Engineer: The surface this antibody Fv covers on human Tankyrase-1 is a patch of helices and a connecting loop, rich in lysine and histidine.

The target: SNAERKEGEVAGLDMNISQFLKSLGLEHLRDIFETEQITLRVLADMGHEELKEIGINAYGHRHKLIKGVERLLGGQQGT

The starting design: VH: EVQLVESGGGLVKPGGSLKLSCAASGFTFSKYDMSWVRQSPEKRLEWVATILPNGNNAYYPDSVKGRFTISRDNAKNTLYLQMSSLRSDDTAIYYCTRNDDDDHPEYYWGQGTILTVSS VL: DIVVTQSPKFMSTSAGDRVSITCKARQDLESFINWYQQKPGQSPKLLIYRASNRYTGVPDRFTGSGSGTDFTLTISSVQSEDVADYFCQQYLYSPTTFGAGTKLELK

Folding the sequences together gives this model.
Amino acid sequence: SNAERKEGEVAGLDMNISQFLKSLGLEHLRDIFETEQITLRVLADMGHEELKEIGINAYGHRHKLIKGVERLLGGQQGT
Amino acid sequence: EVQLVESGGGLVKPGGSLKLSCAASGFTFSKYDMSWVRQSPEKRLEWVATILPNGNNAYYPDSVKGRFTISRDNAKNTLYLQMSSLRSDDTAIYYCTRNDDDDHPEYYWGQGTILTVSS
Amino acid sequence: DIVVTQSPKFMSTSAGDRVSITCKARQDLESFINWYQQKPGQSPKLLIYRASNRYTGVPDRFTGSGSGTDFTLTISSVQSEDVADYFCQQYLYSPTTFGAGTKLELK
Repeated sequence: SNAERKEGEVAGLDMNISQFLKSLGLEHLRDIFETEQITLRVLADMGHEELKEIGINAYGHRHKLIKGVERLLGGQQGT
Repeated sequence: EVQLVESGGGLVKPGGSLKLSCAASGFTFSKYDMSWVRQSPEKRLEWVATILPNGNNAYYPDSVKGRFTISRDNAKNTLYLQMSSLRSDDTAIYYCTRNDDDDHPEYYWGQGTILTVSS
Repeated sequence: DIVVTQSPKFMSTSAGDRVSITCKARQDLESFINWYQQKPGQSPKLLIYRASNRYTGVPDRFTGSGSGTDFTLTISSVQSEDVADYFCQQYLYSPTTFGAGTKLELK
């Protein structure tokens, strides 16, 4: 048997956006993300400014999205 | 230093209109979300409008949606609130605020301008 | 809209006393609560952000605690300059909403 050694990093960004939103308690945002065609890889490049522009008005929602992506990347943002 | 100075408050009859202004200084105005928050005579605080830096995205709670319009002039560093169909429960101090988005949010408040809606 | 219930509504205390103000919600707010101080004749000023972080320049006697549905602002030794109204604010959900306030007075 073999195992995919690139698991955490690639697998994190391959997660379905709906599954990601559900994990944060934000599944009510799904329609916005579908309308704007925001995949998890696109979301990984978005900050507060971009999220507000697509209608994510609550600071706490944006904070959870941004921190959620950071957790999926597992500290890929190095030193 | 950040300064926010509101003006334009006054006494208005029910059904009337009034436009508030907020002069901003001490920061790059065009980079920040700006908001209006009001405080009733009973001291209740209520968010009433937010406008994004580009001036094209504005958000309102249901209590004022359709009656209030937030706008900004980035060339003049000025925030506005156009109010119409005013009611007695719009009586409040209106504060201009700057919202920050980082992990250390700062919420700067002006000194407020008073709107009284009374017959 | 998310209701945050603040208590007590009024508090009369002596200088040096320890006081606590609570802010409660029916929904899990995690840590997305701010606390503001509003002295007579002034606009609100930020004291505590994200439930427990003191804003720059806020004295150590002000402590925020709690998470989820129950939050507390504690003043460990009240000073005369602490006479003010205090408000909590939730900002996890839109629209952001504030507690009804607590008026702190000295005897």

How do they meet?

Analyst: Structures and binding changes alike come from computer predictions, with nothing measured in a lab. Numbering is sequential along each chain; H: and L: mark the heavy and light chains, and unprefixed residues are the target's. Heavy-chain aspartates form salt bridges with Lys52 and Arg62, while the light chain covers Ala58 to His61, His63 and Lys64. Each step is compared with the template, the best design so far.

Engineer: Would H:D100L strengthen the binder's grip?

Analyst: No, the predicted grip is far weaker. H:Asp100, in CDR-H3, has no stable target contact, yet the leucine variant cannot be placed reliably. The contacts don't explain this; perhaps the aspartate supports the loop's shape.

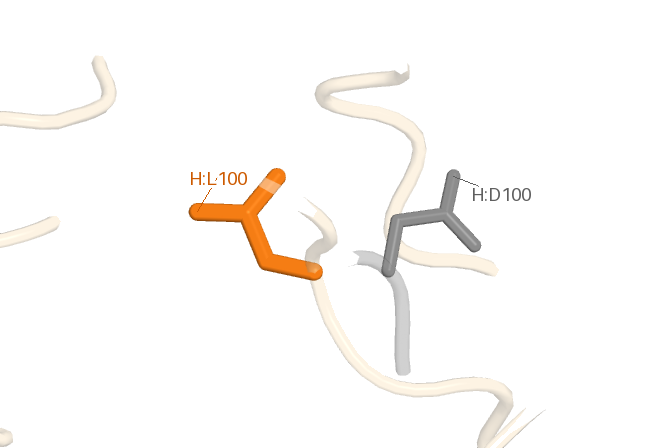
H:D100L is laid onto the template's pose, with the old side chain gray and the new one orange; target residues, blue in close-ups, are too distant to appear. Each close-up shows one of several predicted models, with close polar atoms joined by dashes; the discussion ignores those that don't recur across predictions.

Engineer: Tell me if L:Y91S/L:L92R compromises binding.

Analyst: Yes, predicted binding is compromised. In CDR-L3, L:Tyr91 rests on Tyr59 and L:Leu92 on Gly60 and His61, and their backbones hydrogen-bond to Gly60 and His61 respectively. The variant has no dependable pose. Serine offers less surface, and arginine brings positive charge near Lys64, so either could be responsible.

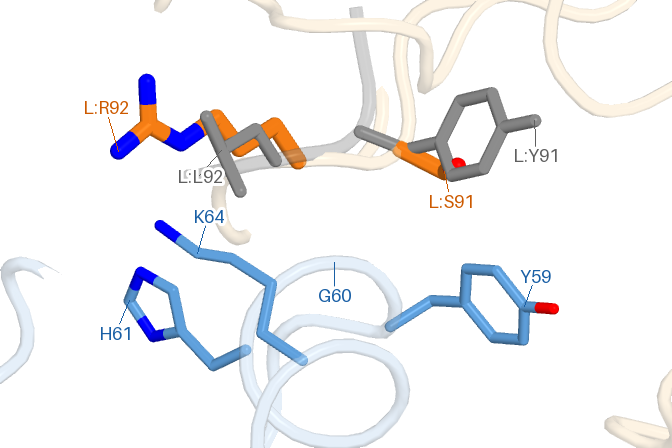
L:Y91S/L:L92R is shown with Tyr59, Gly60, His61 and Lys64.

Engineer: How does H:L52S/L:L92V affect the thermodynamic favourability of binding?

Analyst: It drops steeply in the prediction. H:Leu52, in CDR-H2, lies against Lys52 and Glu53, and L:Leu92 against Gly60 and His61. Both replacements are shorter, and no convincing complex emerges. Lost nonpolar contact is a plausible cause, at either site or both.

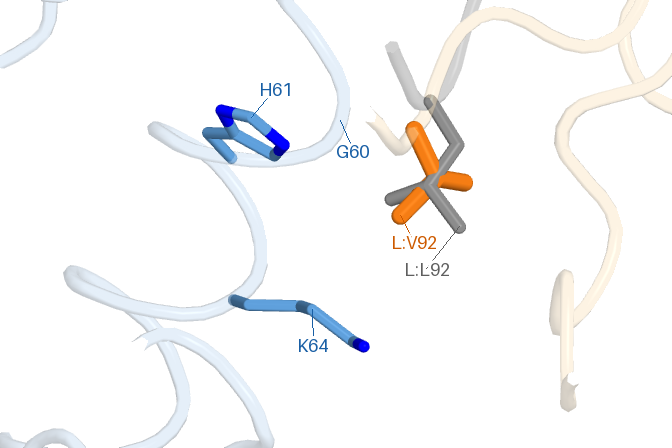
L:L92V is shown with Gly60, His61 and Lys64.

Engineer: Is H:Y59T/L:Y91N worse at binding than the template?

Analyst: No, it is predicted to be about equivalent. H:Tyr59 in CDR-H2 hydrogen-bonds to the Lys52 backbone and leans on Asn57; threonine only grazes Asn57. L:Asn91 keeps the tyrosine's contact with target Tyr59 and its backbone bond to Gly60. Meanwhile L:Arg50 moves its hydrogen bond from His63 to Tyr59 and packs there, perhaps compensating. Neither binder tyrosine seems indispensable, but the template stays.

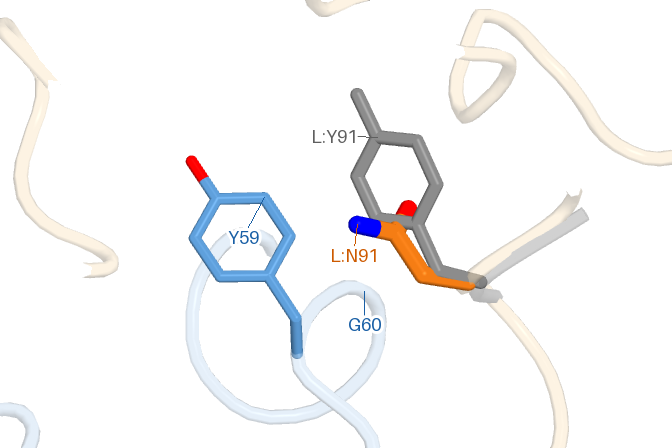
L:Y91N is shown with Tyr59 and Gly60.

Engineer: Would L:Y91E/L:L92F tighten the grip?

Analyst: Yes, modelled binding strengthens, and this becomes the template. L:Glu91 retains the tyrosine's contacts and adds a backbone hydrogen bond to Tyr59. L:Phe92 keeps the leucine's hold on Gly60 and His61 and also reaches Lys64. The gain comes despite losing the contacts of H:Leu52 with Glu53 and L:Ser94 with Ala58, and the L:Arg50 hydrogen bond to His63. A broader ring and an acid near a basic surface could both help; their shares are unknown.

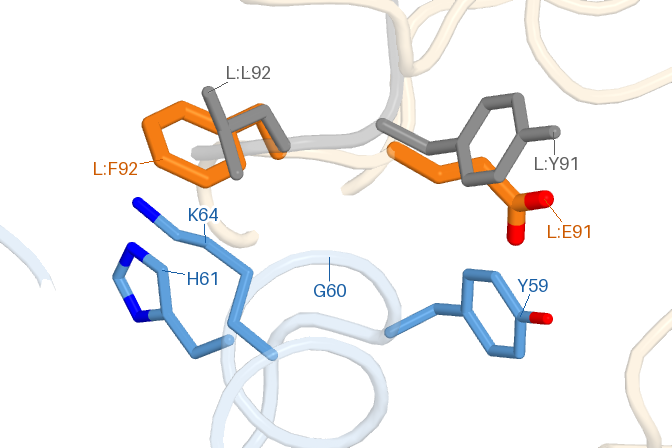
L:Y91E/L:L92F is shown with Tyr59, Gly60, His61 and Lys64.

Engineer: Tell me whether H:D103Y/L:F32S compromises binding.

Analyst: Yes, severely, by the prediction. In the template, H:Asp103 of CDR-H3 forms a salt bridge with Lys67, and L:Phe32 of CDR-L1 spreads across Tyr59, Gly60, His63 and Lys64. Tyrosine lacks the charge and serine lacks the ring; either loss might explain why the variant finds no reliable pose.

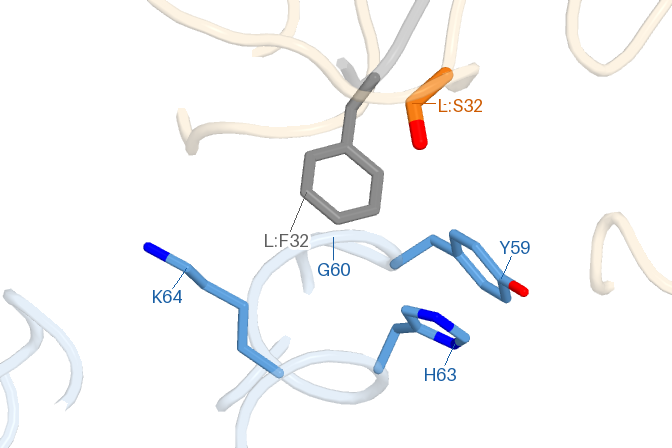
L:F32S is shown with Tyr59, Gly60, His63 and Lys64.

Engineer: What does H:D33P/H:D102I do to the favourability of binding?

Analyst: Computed favourability falls sharply. H:Asp33 in CDR-H1 sits against Lys52 in a salt bridge, and the backbone of H:Asp102 in CDR-H3 hydrogen-bonds to Tyr59. The variant's placement is uncertain. Both acids are gone, and proline and branched isoleucine may also constrain the loops.

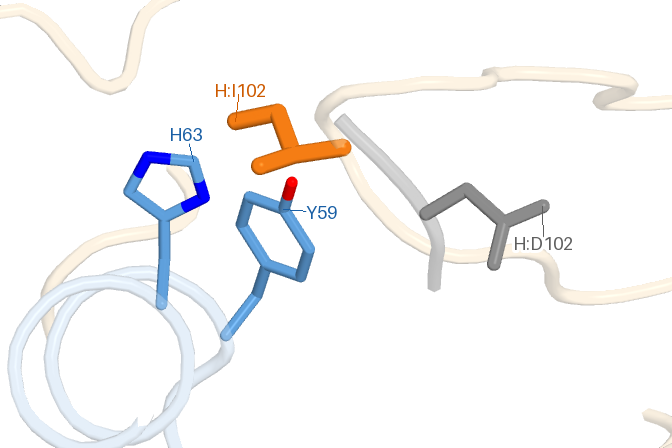
H:D102I is laid onto the template's pose near Tyr59 and His63.

Engineer: Does L:E30W/L:S94N bind worse than the template?

Analyst: Yes, it is expected to be far worse. L:Glu30 in CDR-L1 pairs with the charge of Lys64, and L:Ser94 in CDR-L3 now touches Asn57. No trustworthy pose results. Tryptophan cannot form the salt bridge, though the larger asparagine could also crowd the target's loop.

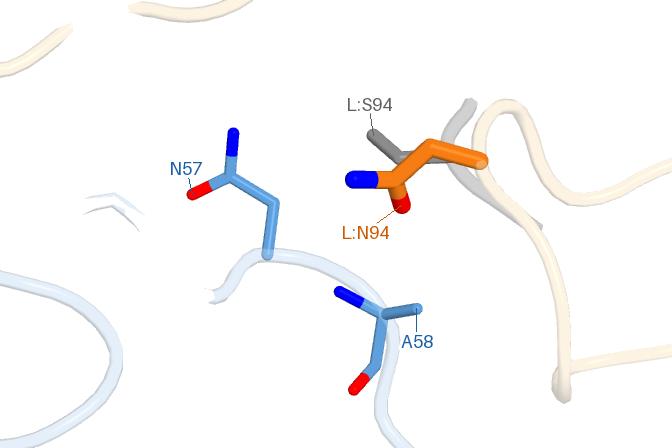
L:S94N is shown with Asn57 and Ala58.

Engineer: Would H:L52I/L:S94G strengthen the grip?

Analyst: No, the predicted grip weakens greatly. Isoleucine keeps the leucine's contact with Lys52 and adds Glu53, but glycine gives up the serine's contact with Asn57 and just brushes Ala58. The whole pose shifts. Altered branching or a more flexible CDR-L3 might be behind that; an added contact alone does not make a better interface.

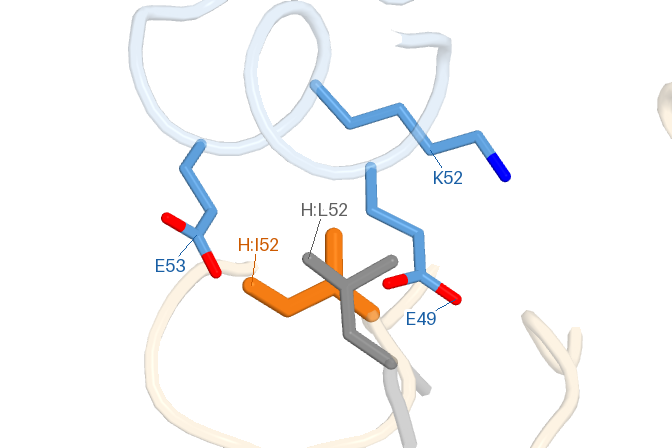
H:L52I is shown with Glu49, Lys52 and Glu53.

Engineer: Tell me if H:D33K/H:P53L compromises binding.

Analyst: Yes, predicted binding suffers badly. H:Asp33 pairs with Lys52, and H:Pro53 in CDR-H2 rests against Glu49. The variant has no credible pose. Lysine would put like charges face to face, although losing the rigid proline may matter too.

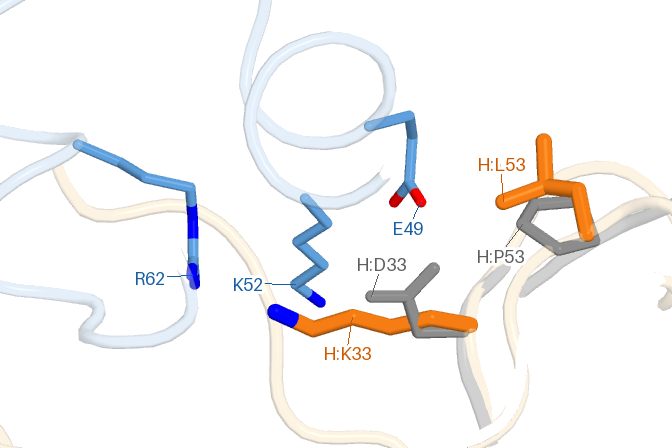
H:D33K/H:P53L is laid onto the template's pose near Glu49, Lys52 and Arg62.

Engineer: How is the favourability of binding affected by H:D103R?

Analyst: It goes down in the prediction. The aspartate's salt bridge with Lys67 disappears, and arginine makes no lasting target contact. As a lone mutation, it suggests that negative charge is useful here.

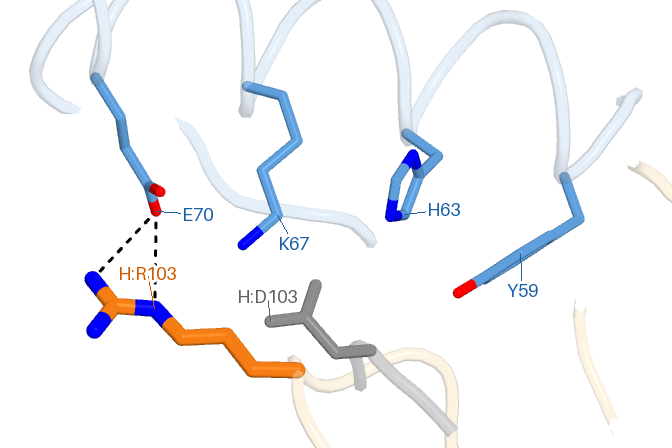
H:D103R is shown with Tyr59, His63, Lys67 and Glu70.

Engineer: Is L:F32L a worse binder than the template?

Analyst: Yes, far worse as modelled. Where phenylalanine covers Tyr59, Gly60, His63 and Lys64, leucine meets only His61, and the binder shifts. H:Asp101 loses its hold on His48 and its salt bridge with Lys52. New contacts, including a hydrogen bond from H:Asp103 to Tyr59, don't make up for it. Being hydrophobic seems insufficient here; the flat ring probably helps set the whole pose.

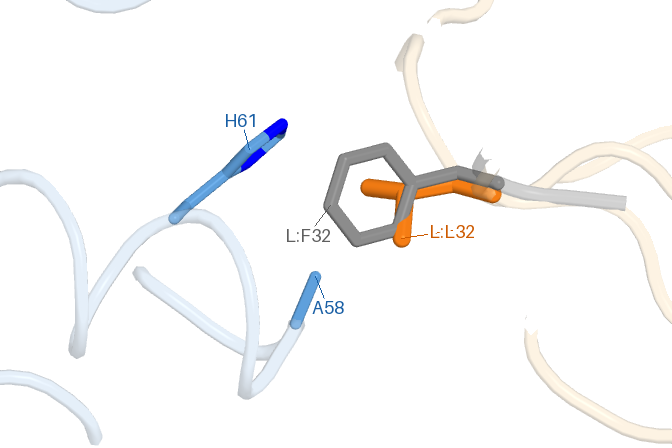
L:F32L is shown with Ala58 and His61, with the old binder laid onto the new pose.

Engineer: Would L:F32Y improve the grip?

Analyst: Yes, binding is predicted to strengthen, and the mutation joins the template. Tyrosine keeps the phenylalanine's footprint on Tyr59, Gly60, His63 and Lys64 and adds a hydrogen bond to His63. The likely benefit is a hydroxyl that finds a polar partner without disturbing the ring's fit.

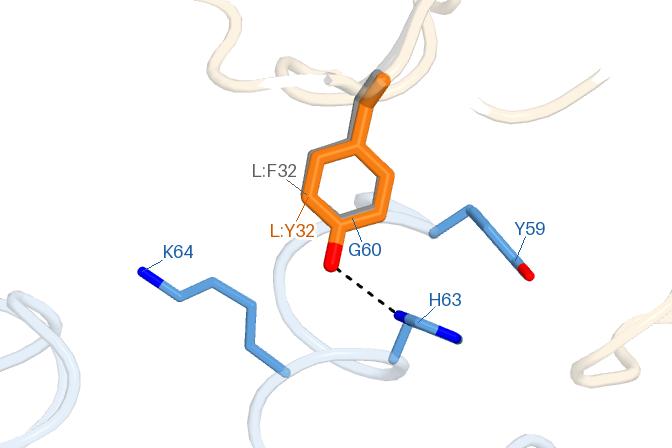
L:F32Y is shown with Tyr59, Gly60, His63 and Lys64.

Engineer: Tell me whether H:N57H/L:E30D compromises binding.

Analyst: It doesn't; it strengthens predicted binding, and both mutations carry forward. H:Asn57 in CDR-H2 hardly reaches Glu53, whereas histidine hydrogen-bonds to the Lys52 backbone. L:Asp30 preserves the glutamate's packing and salt bridge with Lys64. Nearby, L:Tyr93 gains contact with His61, and the L:Glu91 backbone bond to Tyr59, absent just before this step, reappears. The histidine's bond is an appealing explanation, but the shorter acid may contribute as well.

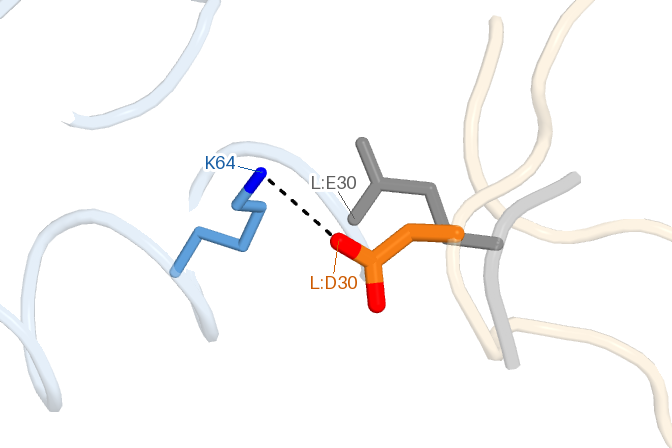
L:E30D is shown with Lys64.

Engineer: What happens to the favourability of binding with H:D33L/L:D30Y?

Analyst: It is predicted to fall a long way. H:Asp33 pairs with Lys52 and L:Asp30 with Lys64, and neither replacement carries a charge. The complex no longer settles into a clear pose, which fits a need for these salt bridges without showing which matters more.

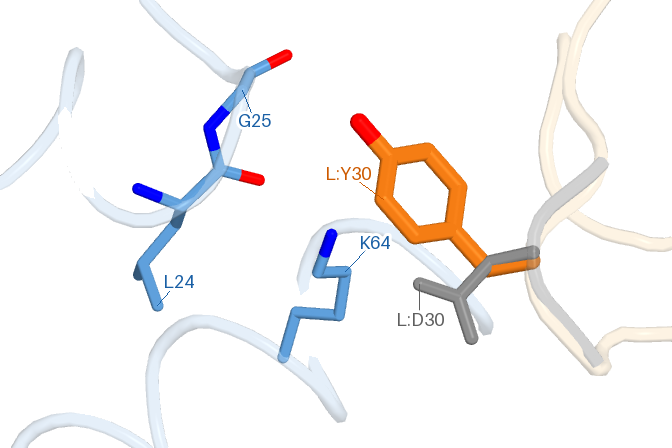
L:D30Y is laid onto the template's pose near Leu24, Gly25 and Lys64.

Engineer: Is H:D103R worse than the template in its present form?

Analyst: Yes, again it is predicted to be worse. H:Asp103 now hydrogen-bonds to His63 as well as pairing with Lys67, and arginine holds neither. The H:Asp102 backbone bond to Tyr59 and the packing of L:Asp30 on Lys64 also go. A positive side chain appears unsuited to this spot in both backgrounds.

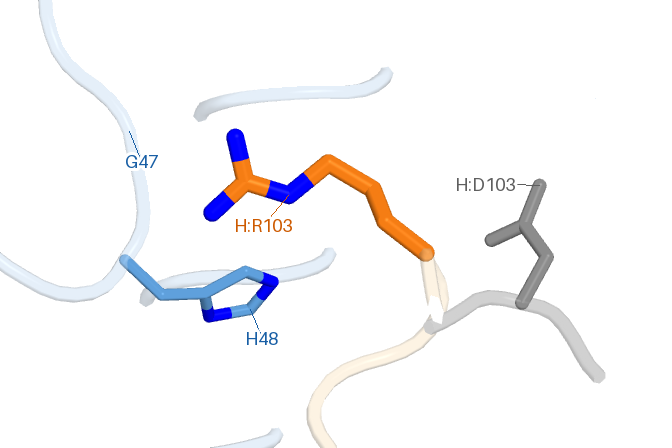
H:D103R is shown with Gly47 and His48, with the old binder laid onto the new pose.

Engineer: Would L:Y32W/L:Y93F strengthen the grip?

Analyst: No, the computed grip is much weaker. L:Tyr32 covers its patch and hydrogen-bonds to His63, while L:Tyr93 in CDR-L3 lies against His61. Both hydroxyls are removed, and the variant cannot be positioned with confidence. Tryptophan may be too bulky, but its effect is not separated from the phenylalanine's.

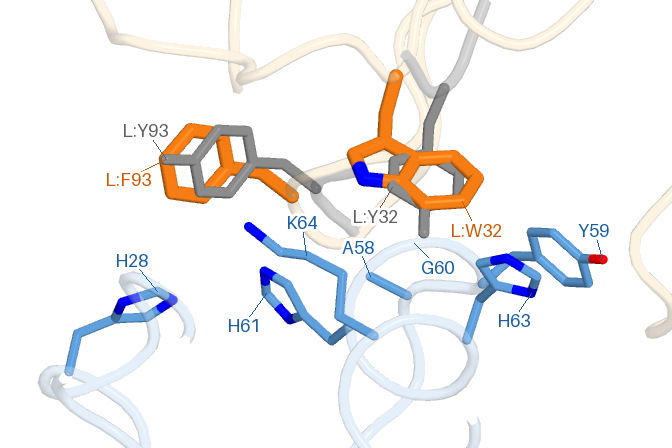
L:Y32W/L:Y93F is shown with target residues including Tyr59, Gly60, His61, His63 and Lys64.

Engineer: Which design comes out best overall?

Analyst: The one carrying H:N57H/L:E30D/L:F32Y/L:Y91E/L:L92F. It has a confidently modelled interface and is predicted to bind far better than the start.

Its sequence: VH: EVQLVESGGGLVKPGGSLKLSCAASGFTFSKYDMSWVRQSPEKRLEWVATILPNGNHAYYPDSVKGRFTISRDNAKNTLYLQMSSLRSDDTAIYYCTRNDDDDHPEYYWGQGTILTVSS VL: DIVVTQSPKFMSTSAGDRVSITCKARQDLDSYINWYQQKPGQSPKLLIYRASNRYTGVPDRFTGSGSGTDFTLTISSVQSEDVADYFCQQEFYSPTTFGAGTKLELK

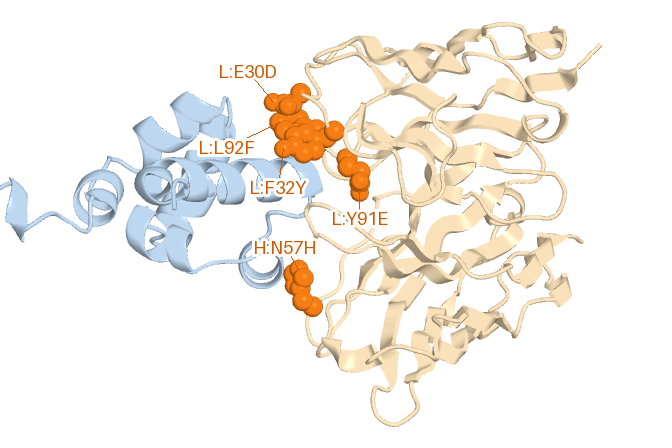
The final complex has the target in pale blue, the binder in pale orange and the side chains that differ from the start as orange spheres.

Engineer: What does this target want from a binder?

Analyst: The predictions favour acids facing its basic residues: H:Asp33 at Lys52, H:Asp101 at Lys52 and Arg62, H:Asp103 at Lys67, and L:Asp30 at Lys64. Of these, only H:Asp103 is changed alone, and H:Asp101 is never varied. H:Asp100 is also worth keeping, despite lacking a steady contact.

Over Tyr59 to Lys64, they favour a single aromatic ring at light position 32, preferably tyrosine for its bond to His63. Beside it, L:Glu91 and L:Phe92 are favoured as a pair, supplying backbone hydrogen bonds and broad packing. H:His57, introduced together with L:Asp30, adds a bond to the Lys52 backbone.

They disfavour neutralising or reversing the interface acids and shrinking the ring at light position 32. On weaker evidence from paired mutations, they also disfavour tryptophan there, valine or arginine at light position 92, and replacing H:Leu52 or L:Ser94.